# Reshaping a minibinder against a Sphingomonas ATP-binding protein

The target is an ATP-binding protein from Sphingomonas.

Target sequence: MNKRESNSGPVNCRLKGRNAVLQAVGAARAFGEAQSLTHDNCARLCIVIEELVANLYEHGGLTDEDRVELSMARAPEGTRVTIVDPGHPFDPRSAIPRGERPEGGGGAGLDIVRSWARICDYSATPEGNRLELLLPDRCP

Starting binder sequence: MTEDQEIYLGLIDIRIEQVEGLFEIRAKVPDDKGEPEILDLAARRLMKKIEREVELFMESVEEDEDDD

Predicted complex (target, then binder):
């Protein structure tokens, strides 16, 4: 049995500066292609990752010198995403009580994240934050 | 092309693919929750981001025409 190693394991990326969002979404797109995700699952992954990374730069106090680590791996029910950042603490589960309205403007990106992904863990230390999510595959 | 222009174009390219994916999500999302509203929100956010990147790109081109 000789399988191509096209389904390589986890992807780890270091994001920095003005290119961070582009790098993050590009890495998510490449991951989805390598893992043969459907177009809809790949789009969900890309959109969720973009909203999370953009939120770090908008609300986490990150500068162009700070680095964010993005990891993606397949799991039995979908894609596991881990983000490590040196920014201000911001638990996306506790920050969403703003009326629960999916309106344009602030906070709307996290509504999308919560609708499509399950937040598995969040921890904050003086050195930074670690967020783990699971983005379930859509089943027929 | 400048580094800023490359960033703007790269983002525009990727966001267009995200819009295409949104239409596929729309076809598969059950309509018994607020999912249609979430998709509308996501689509509006993406279109606005594309418009902004286009404007920034066009401004970067026009900088050669202006004198301070």

Every structure and binding effect described here is a computer prediction, not a measurement.

## The beginning of helix 1

The first swap is p.Ile7Asp, in the binder's helix 1, where isoleucine rests against the target's Asn19. The variant is predicted to bind far more weakly than the reference, meaning the best design so far, which here is the starting sequence. The model cannot place it on the target with any certainty. Trading a nonpolar contact for a charge may be more than this starting interface can absorb.

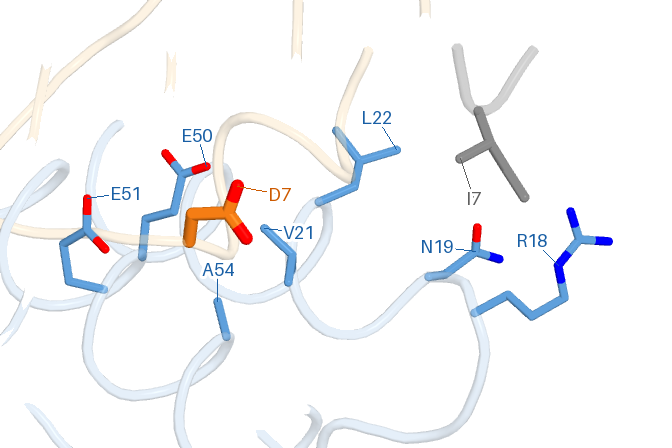
p.Ile7Asp laid onto the reference pose near the target's Arg18, Asn19 and Leu22, with the old side chain gray, the new one orange and target residues blue. These views use one predicted model apiece and draw its polar contacts as dashes; a bond that most other predictions lack is treated as absent in the text.

One turn earlier, p.Asp4Glu lengthens an acid that forms a salt bridge with the target's Arg18. Given this swap, the model expects essentially unaltered binding. Glutamate keeps the bridge and also lies against the arginine, so either acid seems to serve. The reference keeps Asp4.

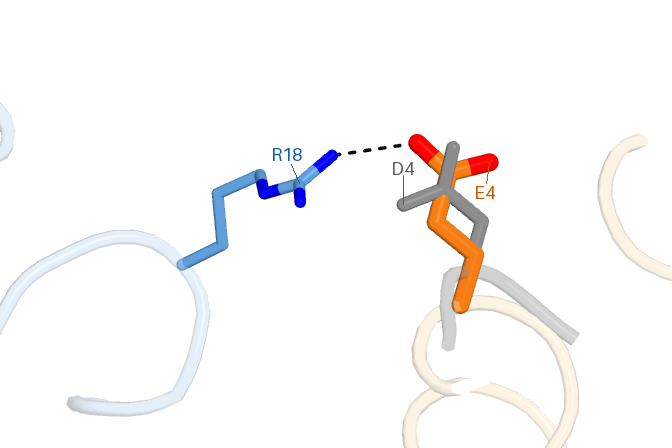
p.Asp4Glu beside the target's Arg18.

## Helix 2 and the patch around target Ile112

On the binder's helix 2, p.Leu41Ile reshapes a side chain that sits against the target's Ala108 and Ile112. Predicted affinity shows no real departure from the reference. Isoleucine only grazes those residues, and the binder's Glu35 loses its hydrogen bond to the target's Ser115. A snug fit here is apparently not essential, and Leu41 stays.

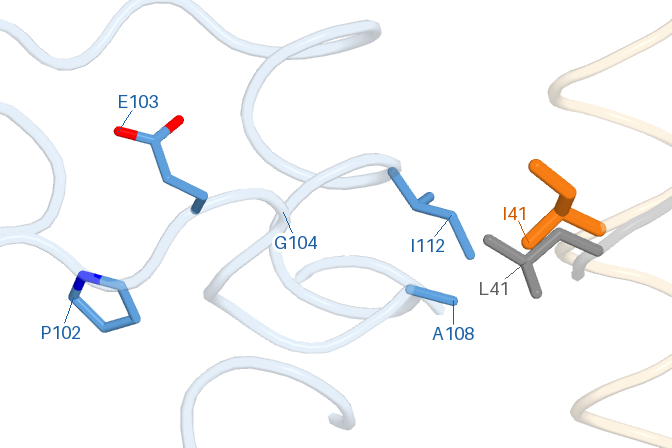
p.Leu41Ile with the target's Gly104, Ala108 and Ile112.

The reverse exchange, p.Ile38Leu, alters a residue nestled against the target's Ile112, Ser115 and Trp116. This variant is modelled to hold the target about as tightly as the reference does. Leucine just brushes Ile112 and Ser115, while the binder's Glu35 and Ala42 lose their respective contacts with them. The contacts don't explain why this costs so little. Ile38 is retained.

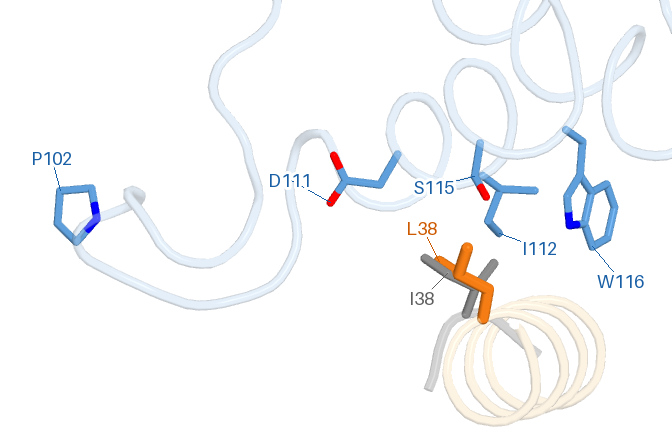
p.Ile38Leu with the target's Ile112, Ser115 and Trp116.

## The rim and the charged contacts

In helix 1, p.Tyr8Asp replaces an aromatic ring that only skims the target's Arg18. The model expects sharply diminished binding and finds no dependable placement for the variant, which is dropped. So faint a contact hardly accounts for the loss. One possibility is that aspartate, a poor helix former, unsettles this part of the binder.

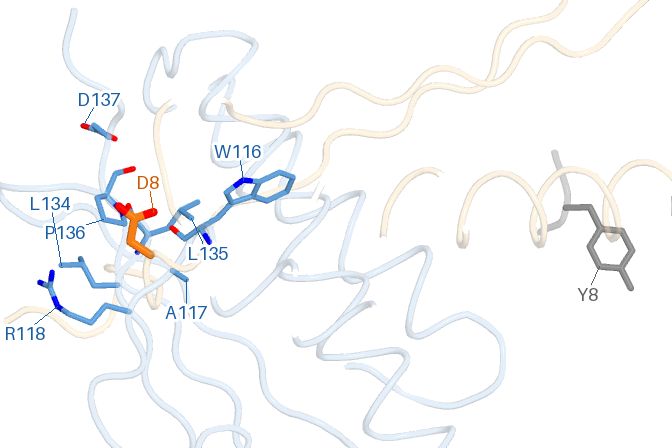
p.Tyr8Asp laid onto the reference pose, with target residues including Trp116, Arg118 and Asp137.

At the far end of that helix, p.Lys28Glu reverses the charge of a lysine paired with the target's Asp40. Predicted affinity declines steeply from the reference, and the way the proteins meet becomes uncertain. Putting an acid opposite an acid plausibly matters in a design with little binding to spare. Lys28 stays.

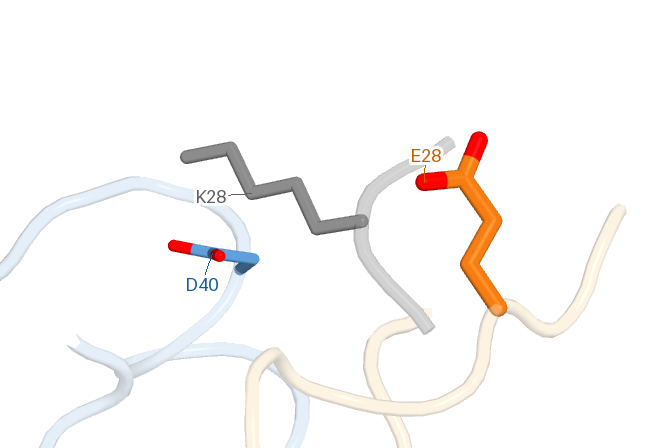
p.Lys28Glu laid onto the reference pose near the target's Asp40.

Next, p.Glu37Leu changes a helix 2 residue that has no lasting contact with the target. The variant's computed grip is far weaker than the reference's, with no trustworthy bound arrangement, and it is set aside. No lost contact explains this. The effect may be indirect, or the starting interface may simply be easy to disrupt.

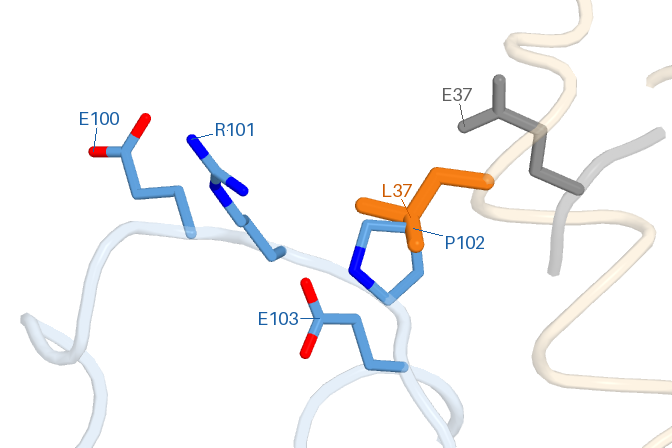
p.Glu37Leu laid onto the reference pose near the target's Glu100, Arg101, Pro102 and Glu103.

Further along helix 2, p.Lys49Arg keeps the positive charge of a residue that forms salt bridges with the target's Glu50 and Glu51. With this swap, the model expects greatly improved binding. Arginine keeps both partners and also reaches the target's Glu58, although the binder's Glu35 no longer hydrogen-bonds to the target's Ser115. Its longer reach and broad guanidinium group, which can donate hydrogen bonds in several directions, likely suit this cluster of acids. The variant becomes the reference.

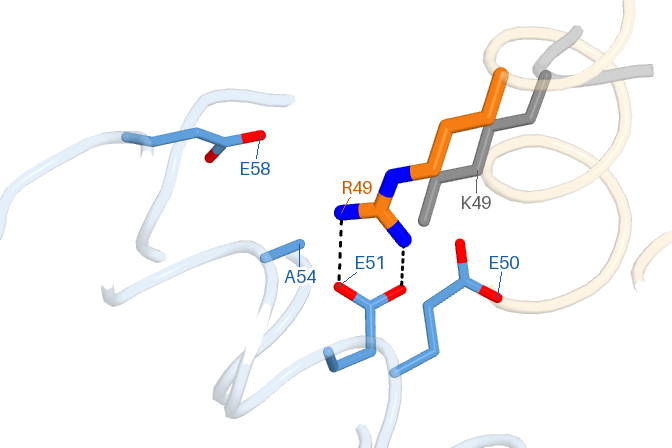
p.Lys49Arg among the target's Glu50, Glu51, Ala54 and Glu58.

Now p.Lys28Glu is tried with Arg49 in place, again removing the lysine that pairs with the target's Asp40. Predicted affinity stays about level with the reference. Glutamate finds no stable partner, and the binder's Ile14 slips off the target's Leu22. The same swap was very costly before, which suggests that Arg49 anchors the binder well enough to make this bridge dispensable. With nothing gained, Lys28 remains.

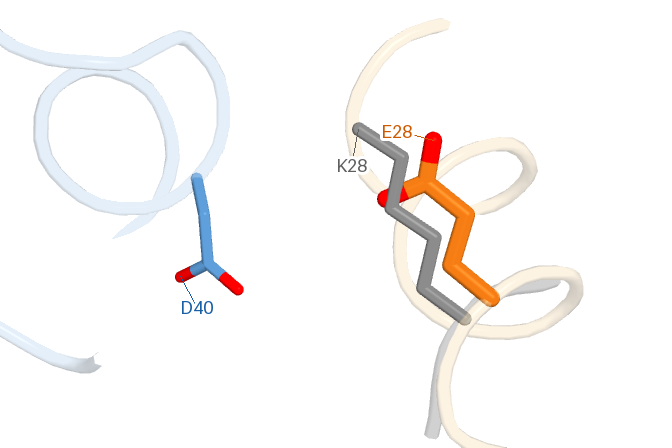
p.Lys28Glu in the Arg49 background, beside the target's Asp40.

## The nonpolar contacts and the middle of helix 1

The swap p.Ile38Phe puts a ring where isoleucine meets the target's Ile112, Ser115 and Trp116. The variant is predicted to bind about as strongly as the reference. Phenylalanine keeps those neighbors and adds the target's Asp111. Contacts also shuffle along helix 1: for example, the binder's Tyr8 gains a hydrogen bond to the target's Arg18, while its Gln18 leaves the target's Cys46. Position 38 seems to accept several hydrophobic shapes without favoring one, and isoleucine stays.

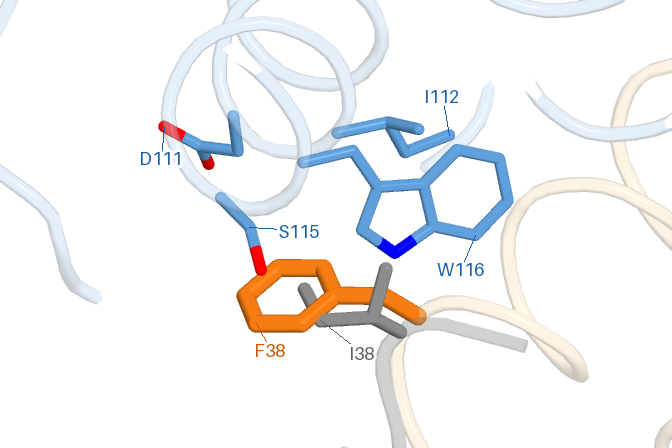
p.Ile38Phe against the target's Asp111, Ile112, Ser115 and Trp116.

Another ring arrives with p.Ile7Tyr, at the binder position that leans on the target's Asn19. Here the model expects much diminished binding. Tyrosine itself does well, hydrogen-bonding to Asn19 and touching the target's Leu22. But the binder's Asp4 loses its bridge to the target's Arg18, and its Leu11 and Ile14 lose the target's Val21 and Leu22, respectively. The bulky ring probably wins its own contacts by displacing its neighbors, and it is not kept.

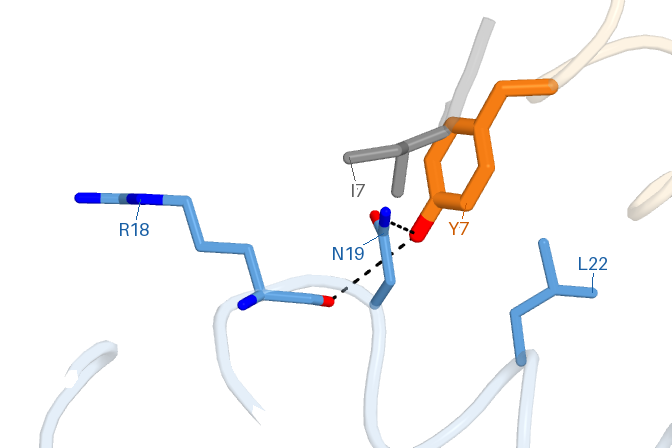
p.Ile7Tyr with the target's Arg18, Asn19 and Leu22.

A turn along, p.Leu11Phe enlarges a side chain seated on the target's Val21 and Leu22. Predicted affinity falls far below the reference, and the model settles on no reliable complex. A rigid ring may be a poor match for the space that leucine fills, so Leu11 stays.

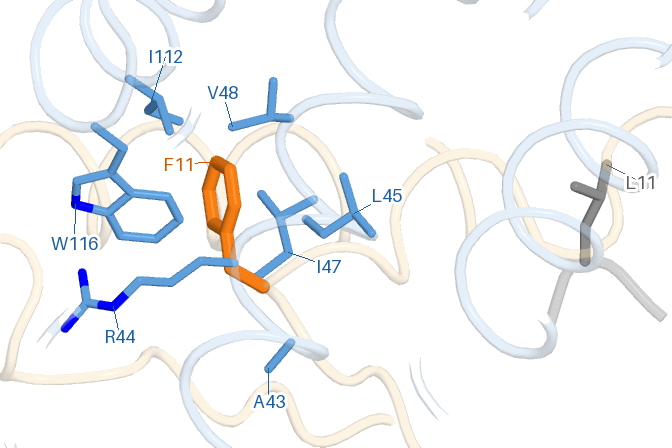
p.Leu11Phe laid onto the reference pose, with target residues including Ile47, Ile112 and Trp116.

With p.Gly21Ser, a small side chain appears where the binder's glycine lies just within reach of the target's His39 and Ala43. The modelled bond with the target is stronger than in the reference. Serine touches those residues just as lightly, and the binder's Gln18, Glu24 and Ile25 lose their packing against the target's Cys46, His39 and Arg44, respectively. The contacts therefore don't explain the gain, though replacing flexible glycine may steady the helix. This variant, carrying Ser21 and Arg49, is the new reference.

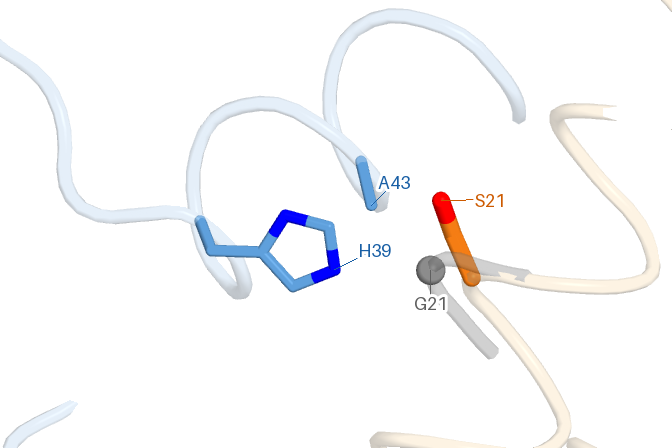
p.Gly21Ser near the target's His39 and Ala43.

On this background, p.Leu11Phe again replaces the leucine lying on the target's Val21 and Leu22. The model expects severely diminished binding. This time it does place the binder, with the ring against the target's Leu22 and Val25 but off Val21. Elsewhere, the binder's Arg15 no longer lies against the target's Glu50, and hydrogen bonds vanish from its Glu24 to the target's His39 and from its Arg45 to the backbone of the target's Gly105. A misfit at position 11 seems to disturb both helices, and leucine is kept.

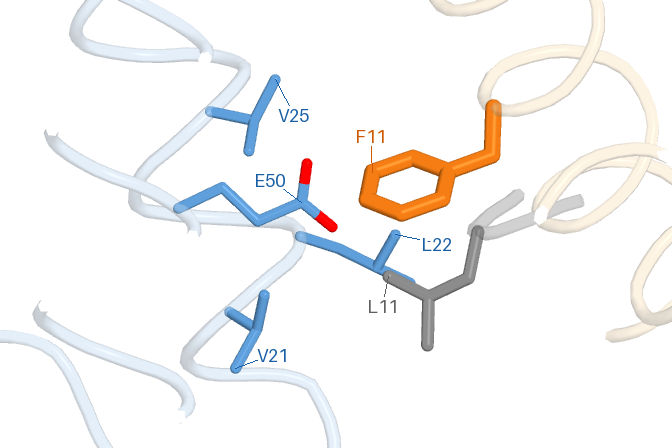
p.Leu11Phe in the Ser21 and Arg49 background, with the target's Val21, Leu22, Val25 and Glu50.

## Across both helices

In helix 2, p.Leu41Tyr changes the leucine that covers the target's Ala108 and Ile112. Predicted affinity declines from the reference. Tyrosine still touches Ile112 and hydrogen-bonds to the backbone of Ala108, but the binder's Arg45 loses its bond to the backbone of the target's Gly105. Since isoleucine was tolerated here, the larger ring may be interfering with how the target's glycine-rich loop meets Arg45. Leu41 stays.

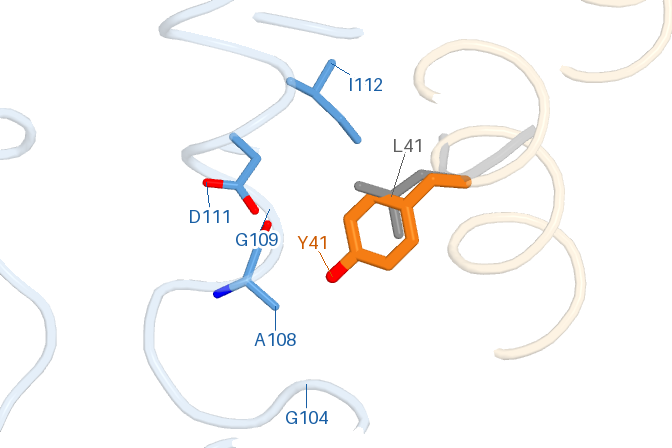
p.Leu41Tyr with the target's Gly104, Ala108, Gly109 and Ile112.

The swap p.Ile7Asp returns, in a reference where isoleucine touches the target's Arg18 as well as Asn19. The variant is predicted to bind about as tightly as the reference. Aspartate stays against Asn19, and the binder's Arg44 picks up a contact with the target's Glu103. With Ser21 and Arg49 present, the interface appears able to absorb a small charged residue that the starting design could not. Ile7 is nonetheless retained.

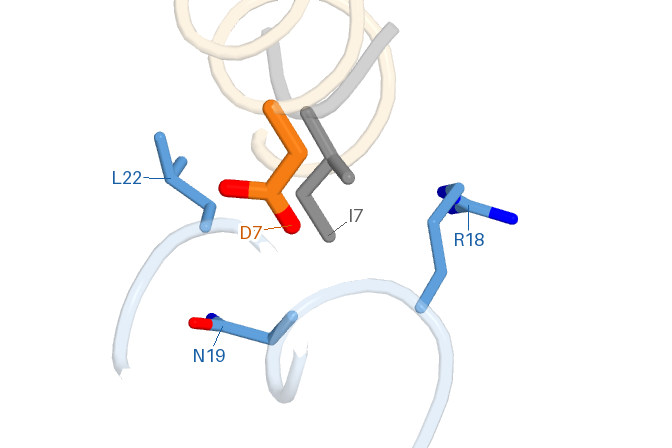
p.Ile7Asp in the Ser21 and Arg49 background, with the target's Arg18, Asn19 and Leu22.

Then p.Ser21Glu extends the serine that hovers by the target's His39 and Ala43. Given this swap, the model expects binding to be much the same. Glutamate sits more firmly against both and forms a salt bridge with the target's Arg29. The cost of ordering a long, charged side chain may offset those contacts, or what matters may be simply having something other than glycine. Ser21 stays.

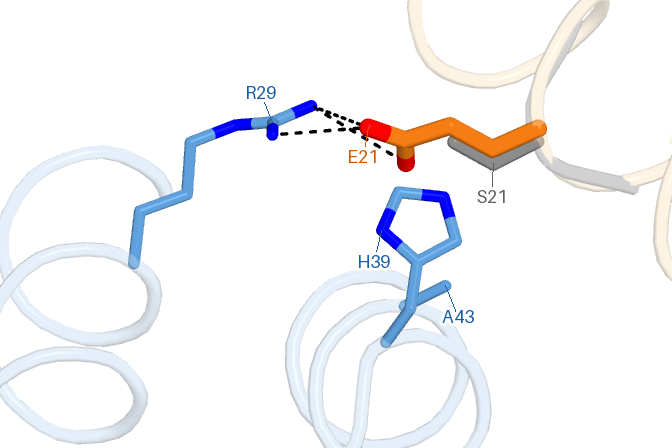
p.Ser21Glu with the target's Arg29, His39 and Ala43.

Also in helix 1, p.Arg15Asn removes an arginine that lies along the target's Glu50 and forms a salt bridge with it. Computed affinity shows little departure from the reference. Asparagine hydrogen-bonds to Glu50 instead, and the binder's Glu53 ends up near that same acid despite their like charges. A neutral polar partner seems sufficient here, but the reference keeps Arg15.

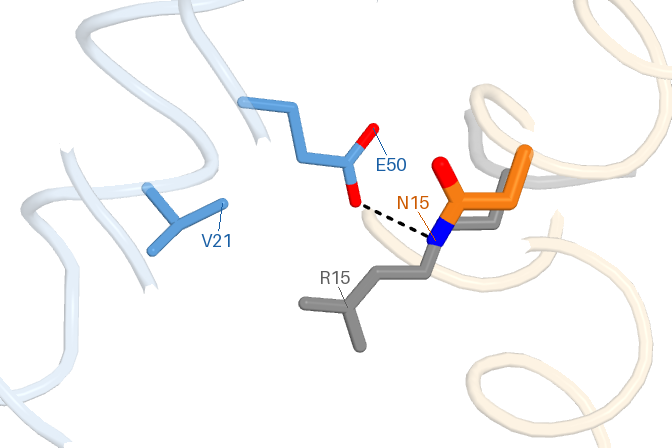
p.Arg15Asn with the target's Val21 and Glu50.

In helix 2, p.Ala42Leu enlarges a small residue that sits against the target's Ile112. The predicted bond with the target is weaker than in the reference. Leucine keeps Ile112 and reaches the target's Glu51. The binder's Ile25 shifts from the target's Asp40 to its Arg44 and Trp116, and the binder's Lys28 regains a bridge to Asp40. However, the binder's Gln18 loses a hydrogen bond to the target's Glu50, and its Ile38 leaves the target's Ser115. The added bulk probably nudges the helices into a poorer fit, so Ala42 stays.

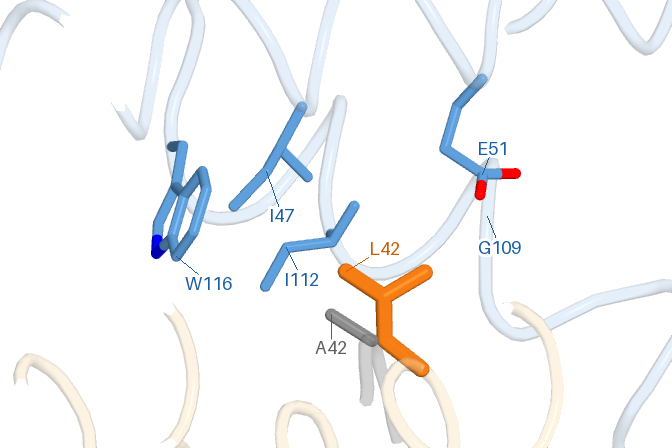
p.Ala42Leu with the target's Ile47, Glu51, Ile112 and Trp116.

## What this target wants from a binder

The best design overall is p.Gly21Ser/p.Lys49Arg. It is predicted to bind far better than the starting design, and the model is confident of its interface.

Final binder sequence: MTEDQEIYLGLIDIRIEQVESLFEIRAKVPDDKGEPEILDLAARRLMKRIEREVELFMESVEEDEDDD

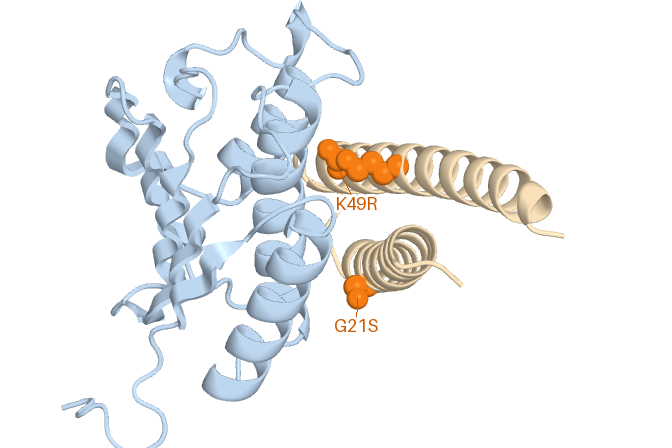
The whole final complex, with the target pale blue, the binder pale orange and the changed side chains, Ser21 and Arg49, as orange spheres.

Above all, the predictions favor arginine at binder position 49, facing the target's acidic cluster, where it ends up bridging Glu51 and Glu58. The binder's Arg45, never itself swapped, also pairs with the target's Glu51 and bonds to the backbone of its Gly104 and Gly105.

On helix 1, the predictions favor leucine over phenylalanine at position 11, against the target's Val21 and Leu22, with the binder's Ile14 alongside. Position 21 does better with serine than glycine, and glutamate does about as well as serine. Position 15 can meet the target's Glu50 with either arginine or asparagine.

On helix 2, the target's Ala108, Ile112 and Trp116 are best met by nonpolar side chains of suitable size: isoleucine, leucine or phenylalanine at position 38, leucine or isoleucine at 41, and a small alanine at 42.

The main thing to avoid is extra bulk at binder positions 7, 11, 41 and 42, where new local contacts come with losses elsewhere and weaker predicted binding. Acids at positions 7 and 28 are tolerated only in the strengthened designs, while Asp8 and Leu37 fare badly in the starting design, the only one in which they are tried. Across these predictions, a side chain's own contacts are a poor guide until its effect on the rest of the interface is checked.